Interviewer: The target is a DUF1652 domain-containing protein from Pseudomonas: MKCMSLPRACELINIYFQPLAFEAALDAPQSLHACVFDPASGERLLTVLGIHCNTSPTLHDVKRIIRTIESDLQIVMPSVRSGALPATL

The starting design is a 65-residue minibinder: PPPPGATVRLRLPNPPAADDPAAGPYSREVIAENPGSARFRRLVRRFFRLRRRHRRELRRLFGFL

Structure prediction before any mutation:
């Protein structure tokens, strides 16, 4: 199992989220905060606090973080005129 | 649903990463800035459209080895 530095992992995740931009940092042991934003305007789109991550993530950890953020983007996709959502919450 | 221009905040369970209770927080906080805006929707929809279109290349980058 191949480990990498956290900055390298963040670089890979940033590449994945193009054309959006990604940045992240550990705010506690094993707790990552991450932000996805529009690099053209600097506008923040999504902030996620408390993702599991350590200082030496594997590629598996990178994939899990990516999937978590993608899922969160889908969950928060807005509906200005939605009635009742399906029993999602 | 949130009104236009509102920040959306959710608390969601983390996926089971390990059986170790000290592995990190059990839940995460998700904060979306103005997800009701047309700009937010356009940017996120474009991202998922591009991801779907280039799925094979993305798997090569992240599934190699």

How does it sit?

Designer: Binder residues 29 to 33 pair with the target strand from Leu45 to Leu49. The binder's helix lays Phe40, Phe47 and Phe48 against the target, while its Arg28 and Arg39 form salt bridges. All structures and outcomes here are computed, not measured. Each mutant is compared with the parent, the best design so far, and replaces it only by improving on it.

Interviewer: If we swap in F48Y, does the binder hold on any differently?

Designer: Not really, the prediction says. Helix residue Phe48 packs against target Glu70, Leu73 and Gln74. Tyrosine trades that for a hydrogen bond to Gln74, apparently an even exchange.

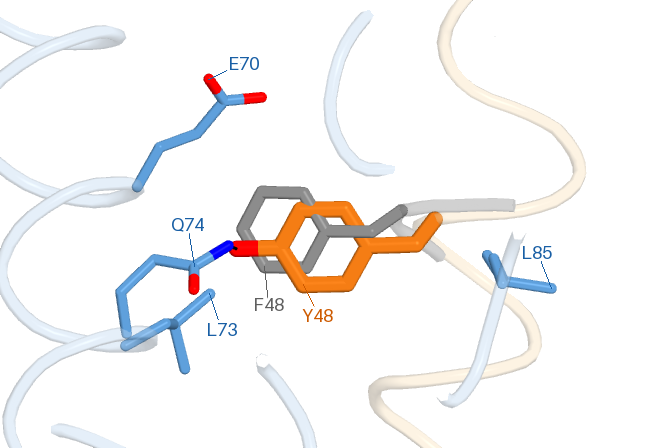
F48Y near target Glu70, Leu73 and Gln74, with the old side chain gray, the new one orange and the target blue. In every panel, a dashed line is a polar contact in that particular model; only those that persist from model to model count as bonds in the text.

Interviewer: Do F47W and R51K, both in the helix, leave binding intact?

Designer: Yes, predicted binding is essentially untouched. The larger tryptophan keeps target Phe17 and Leu20 and adds Tyr16, Glu70 and Leu73. Lysine gives up arginine's salt bridge to target Glu70 and hydrogen-bonds to the backbone of Tyr16 and Gln18.

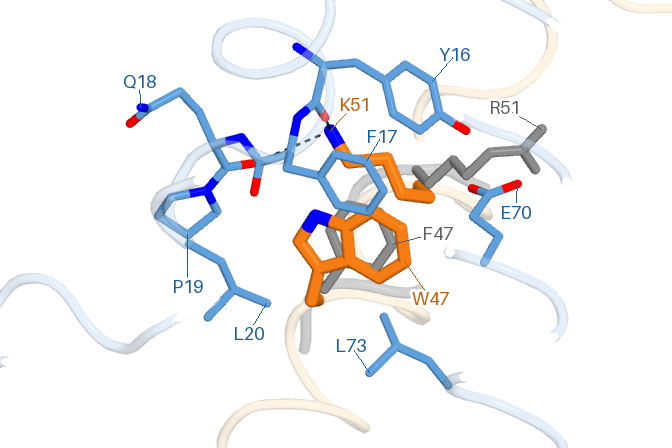
F47W and R51K near target Tyr16, Phe17, Gln18, Leu20 and Glu70.

Interviewer: With A22T, does the binder become less sticky?

Designer: No, it is modelled as equally sticky. Neither side chain makes steady contact with the target from this loop position.

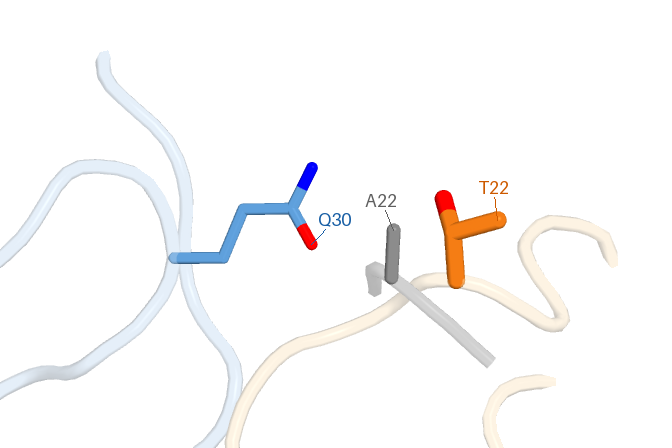
A22T near target Gln30.

Interviewer: Do P25R and R51K change its hold?

Designer: Yes, it is predicted to hold better, and this mutant becomes the parent. Loop residue Pro25 touches target Ser31 and Gly50, whereas arginine has no steady partner. Lys51 again exchanges the salt bridge for backbone hydrogen bonds. Binder Asn14 gains target Ile51 and His52, and binder Ala17 reaches Arg64. Removing the rigid proline may let the loop resettle, but neither mutation is isolated.

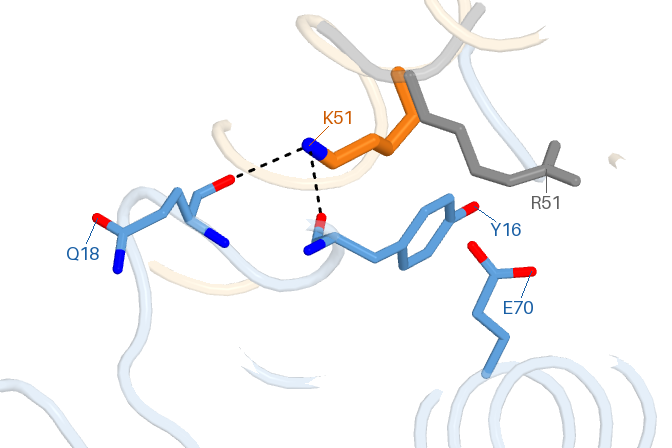
R51K near target Tyr16, Gln18 and Glu70.

Interviewer: Do A23Y and I31Y leave binding intact?

Designer: No, they impair predicted binding. Tyr23 in the loop touches target His52 as alanine does, and Tyr31 keeps the strand pairing while adding target Leu49. However, the contacts just gained by binder Asn14 and Ala17 disappear, so the extra bulk may displace the loop.

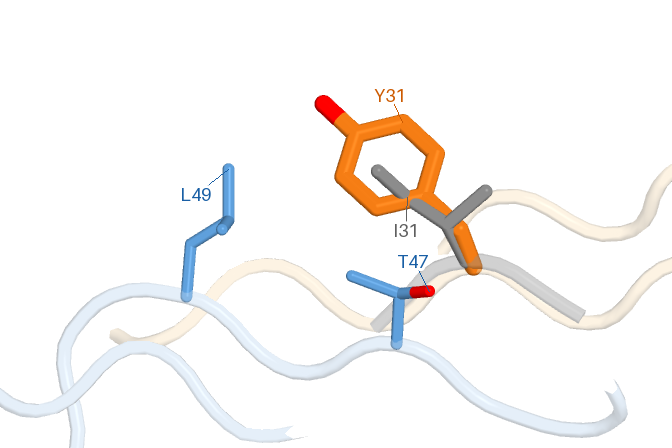
I31Y near target Thr47 and Leu49.

Interviewer: Is it less sticky with E33Y and F47Y?

Designer: No, the computed result is about the same. On the strand, Tyr33 adds hydrogen bonds to target Arg44 and Thr47. Tyr47 loses target Tyr16 but hydrogen-bonds to Glu70. The new polar contacts bring no net gain.

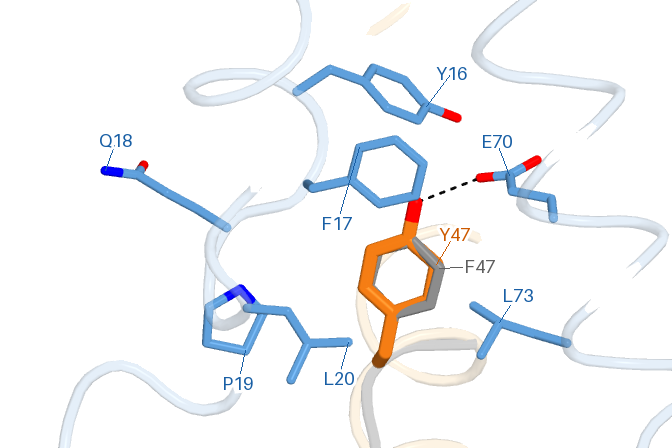
F47Y near target Tyr16, Phe17, Leu20 and Glu70.

Interviewer: If we swap in G63P, does the hold change?

Designer: Yes, the predicted hold improves, and proline joins the parent. Neither residue steadily touches the target, but nearby binder Leu65 now packs against target Lys63 and Arg67. Proline restricts the backbone far more than glycine, so it probably steadies the tail against the target.

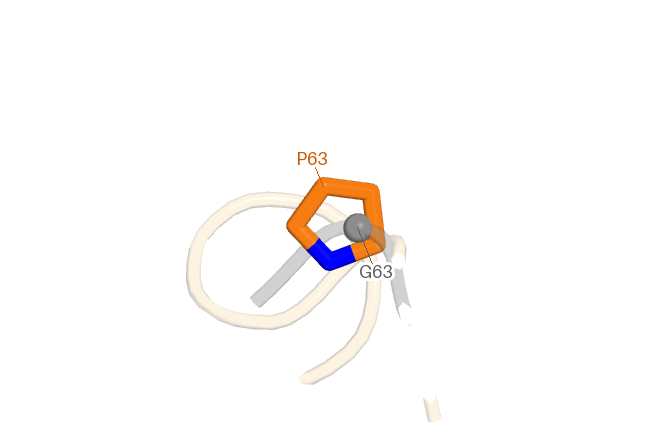
G63P, with no target residue close enough to draw.

Interviewer: Does L12P leave binding intact?

Designer: No, predicted binding weakens. Leu12, in the first strand, only grazes target Asp72 and Ile75. Proline loses those, and binder Asn14 loses its hydrogen bonds to the target's Gly50 and His52 backbone. Proline suits strands poorly and may distort the loop that follows.

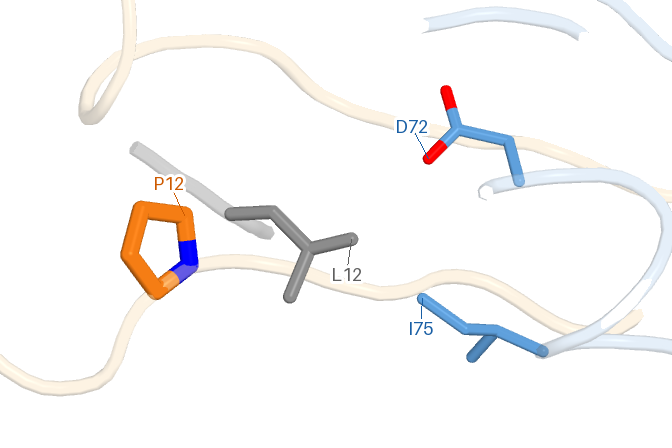
L12P near target Asp72 and Ile75.

Interviewer: With F64L, does it become less sticky?

Designer: Yes, it is expected to. In the tail, Phe64 covers target Leu59, Val62 and Lys63, while leucine reaches only Leu59. Binder Leu65 also slips off target Ile66 and Arg67. The broad ring seems to anchor the tail.

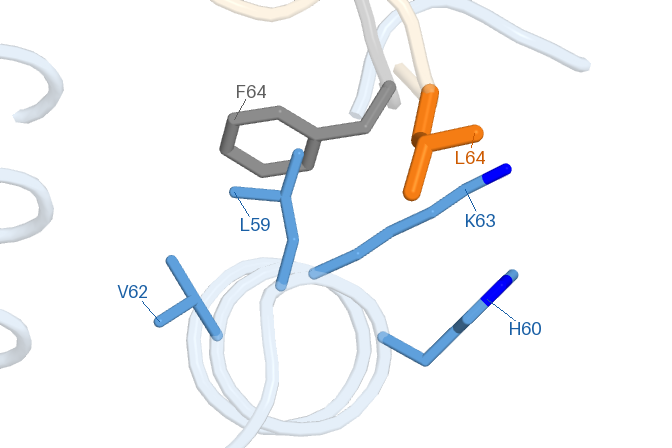
F64L near target Leu59, Val62 and Lys63.

Interviewer: Does it hold differently with N14G and F48L?

Designer: Yes, it loses hold in the prediction. Glycine has no side chain to make Asn14's hydrogen bonds to target Gly50 and His52. Leu48 keeps only target Gln74 of phenylalanine's partners. Either loss could contribute.

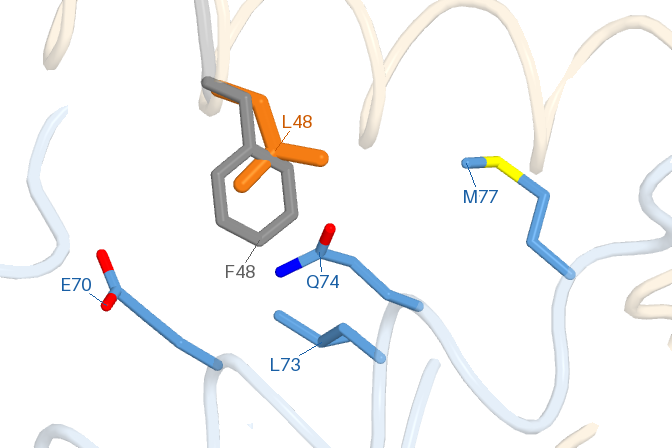
F48L near target Glu70, Leu73 and Gln74.

Interviewer: Do L58M and F64S leave binding intact?

Designer: No, modelled binding suffers. Methionine in the helix touches target Tyr16 just as leucine does, but small, polar serine loses all of Phe64's packing. That fits the F64L result, though methionine may share the blame.

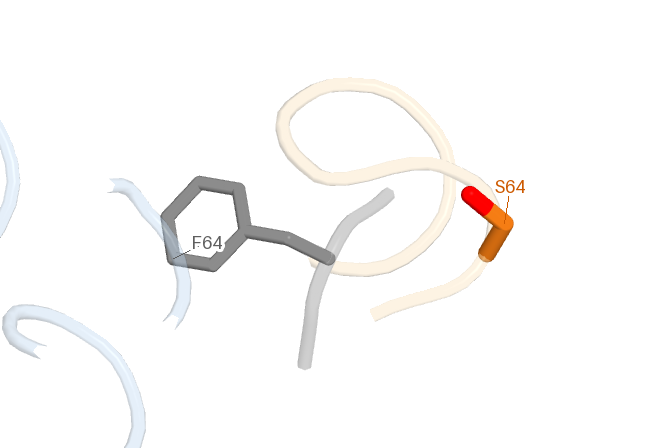
F64S, with the old binder laid onto the new pose and no target residue close enough to draw.

Interviewer: Is it less sticky with L10Y and L12F?

Designer: Yes, less sticky by prediction. Both first-strand leucines merely brush the target, whereas Tyr10 packs against target Val76 and Phe12 against Ile75. Those closer contacts don't explain the decline.

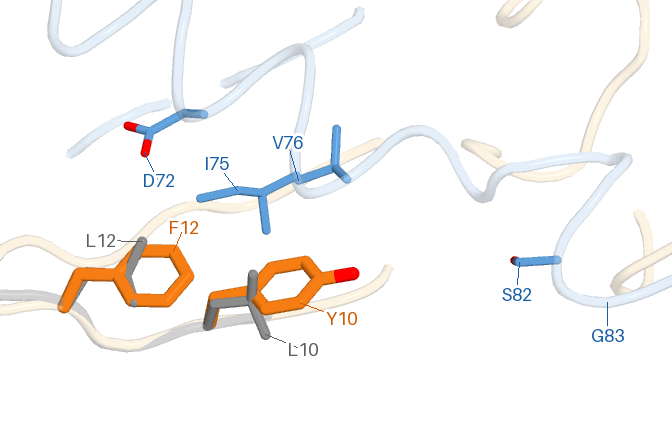
L10Y and L12F near target Asp72, Ile75 and Val76.

Interviewer: If we swap back with K51R, is the hold different?

Designer: Not really, it is predicted to be as before. Arginine now makes lysine's hydrogen bonds to the backbone of target Tyr16 and Gln18, so either long, positive side chain seems to serve. That hints that P25R matters more in the earlier pair.

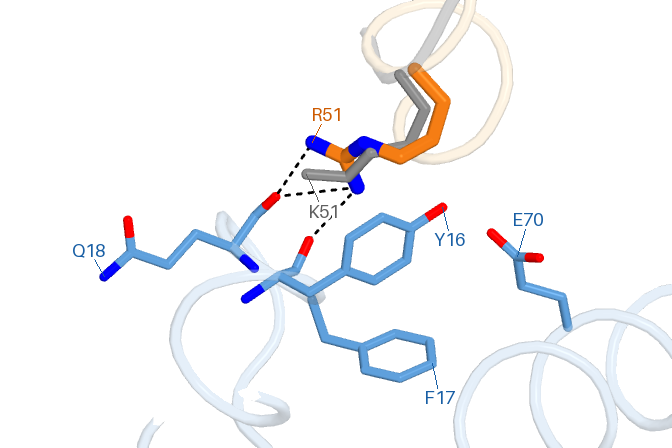
K51R near target Tyr16, Gln18 and Glu70.

Interviewer: Does I31Q leave binding intact?

Designer: Yes, computed binding is essentially unchanged. Glutamine loses isoleucine's contact with target Leu49 but keeps the pairing with Thr47, which runs through the backbone.

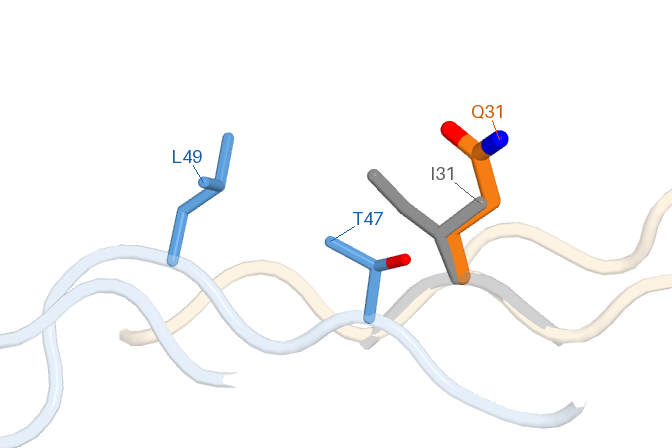
I31Q near target Thr47 and Leu49.

Interviewer: With N14T and L65F, does it become less sticky?

Designer: Yes, far less sticky in the model. The shorter threonine loses Asn14's hydrogen bonds, and binder Pro15 and Ala17 leave target Arg64. At the tail's end, phenylalanine keeps target Tyr16, Ile66 and Arg67 but drops Lys63. The loop disruption is a plausible cause, though the two effects can't be separated.

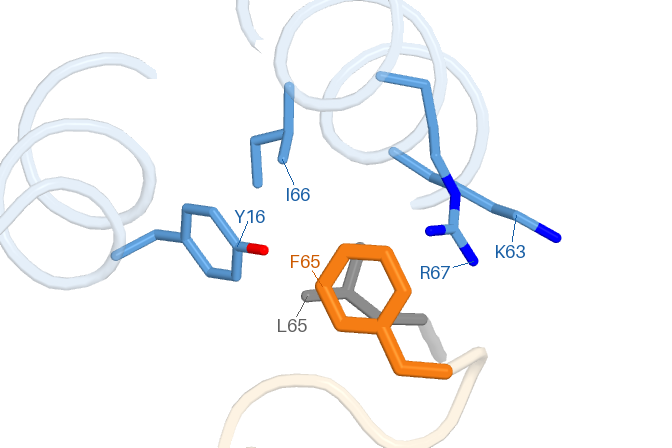
L65F near target Tyr16, Lys63, Ile66 and Arg67.

Interviewer: Do A32V and F40L change the hold?

Designer: Yes, the predicted hold is weaker. On the strand, valine touches target Val76 as alanine does. In the helix, Leu40 keeps target Leu45 and Val76 but trades Met77 for Glu43. Binder Glu33 loses its backbone pairing with Leu45, so the altered packing may loosen the strand's end.

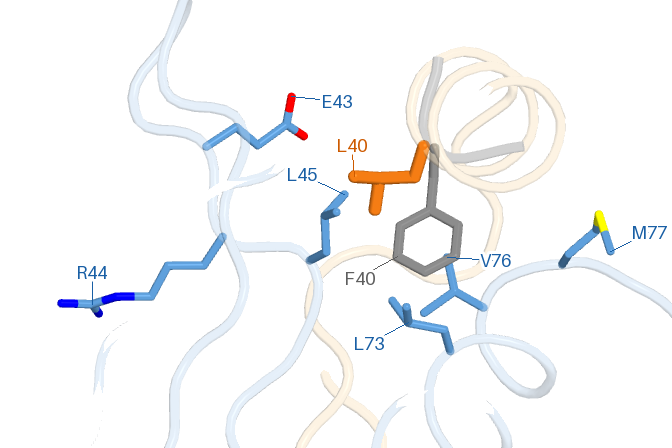
F40L near target Glu43, Leu45, Val76 and Met77.

Interviewer: Does F62E leave binding intact?

Designer: No, it impairs predicted binding. Tail residue Phe62 rests on target Leu12, Ile15 and Tyr16. Glutamate abandons them for Leu59 and a salt bridge with Lys63, and binder Phe64 loses target Leu59 and Val62. The charge pair apparently cannot replace the hydrophobic packing.

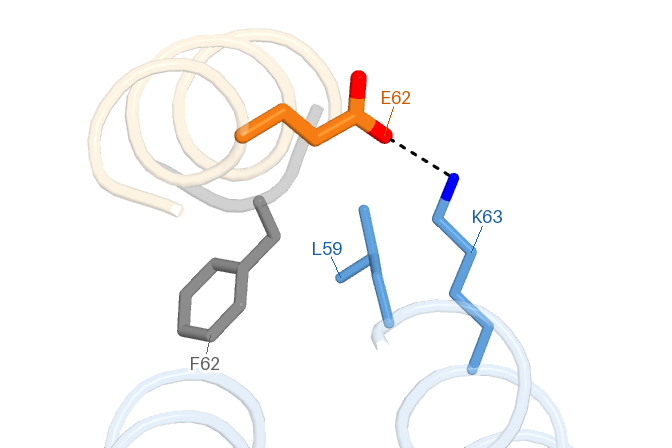
F62E near target Leu59 and Lys63, with the old binder laid onto the new pose.

Interviewer: With F48K, does it become less sticky?

Designer: No, it is predicted to be equally sticky. Like tyrosine, lysine replaces the ring's packing with a hydrogen bond to target Gln74, suggesting this site accepts a long polar side chain.

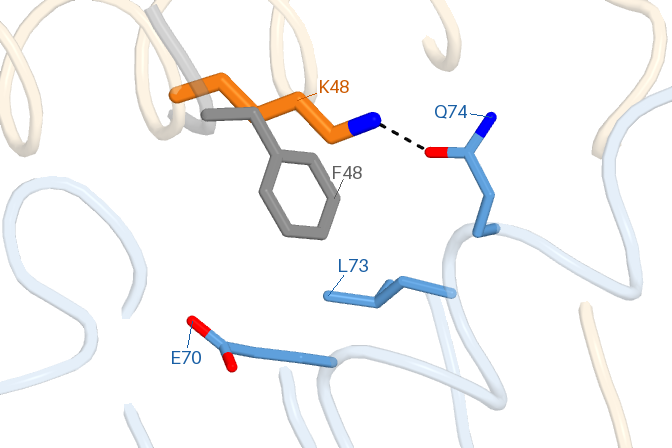
F48K near target Glu70, Leu73 and Gln74.

Interviewer: Which design is best overall?

Designer: The one carrying P25R, R51K and G63P, predicted to bind far better than the start, with a confidently modelled interface: PPPPGATVRLRLPNPPAADDPAAGRYSREVIAENPGSARFRRLVRRFFRLKRRHRRELRRLFPFL

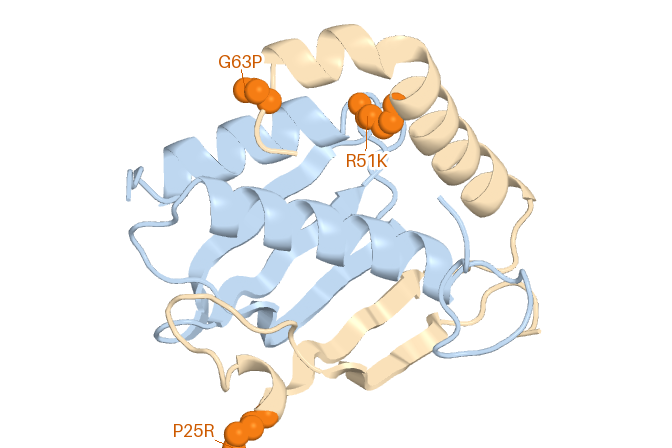
The final complex, with the target pale blue, the binder pale orange and the changed side chains as orange spheres.

Interviewer: What does this target want from a binder?

Designer: The predictions favor a strand paired with target Leu45 to Leu49, with hydrophobic packing from the helix and tail. Keep binder Phe62 on target Leu12, Ile15 and Tyr16, and Phe64 on Leu59 and Val62, with Pro63 between them and Leu65 following. Keep an aromatic ring at binder position 47 and lysine or arginine at 51. Binder Asn14, bonded to the target backbone, and the Ala32 and Phe40 pair also look worth keeping, although the evidence comes from double mutants. The salt bridges from binder Arg28 and Arg39 persist but are untested.

Binder positions 22, 31 and 48 tolerate some polar replacements. The predictions disfavor proline at 12, added bulk at 10 and 12 together or 23 and 31 together, a negative charge at 62, and a smaller side chain at 64.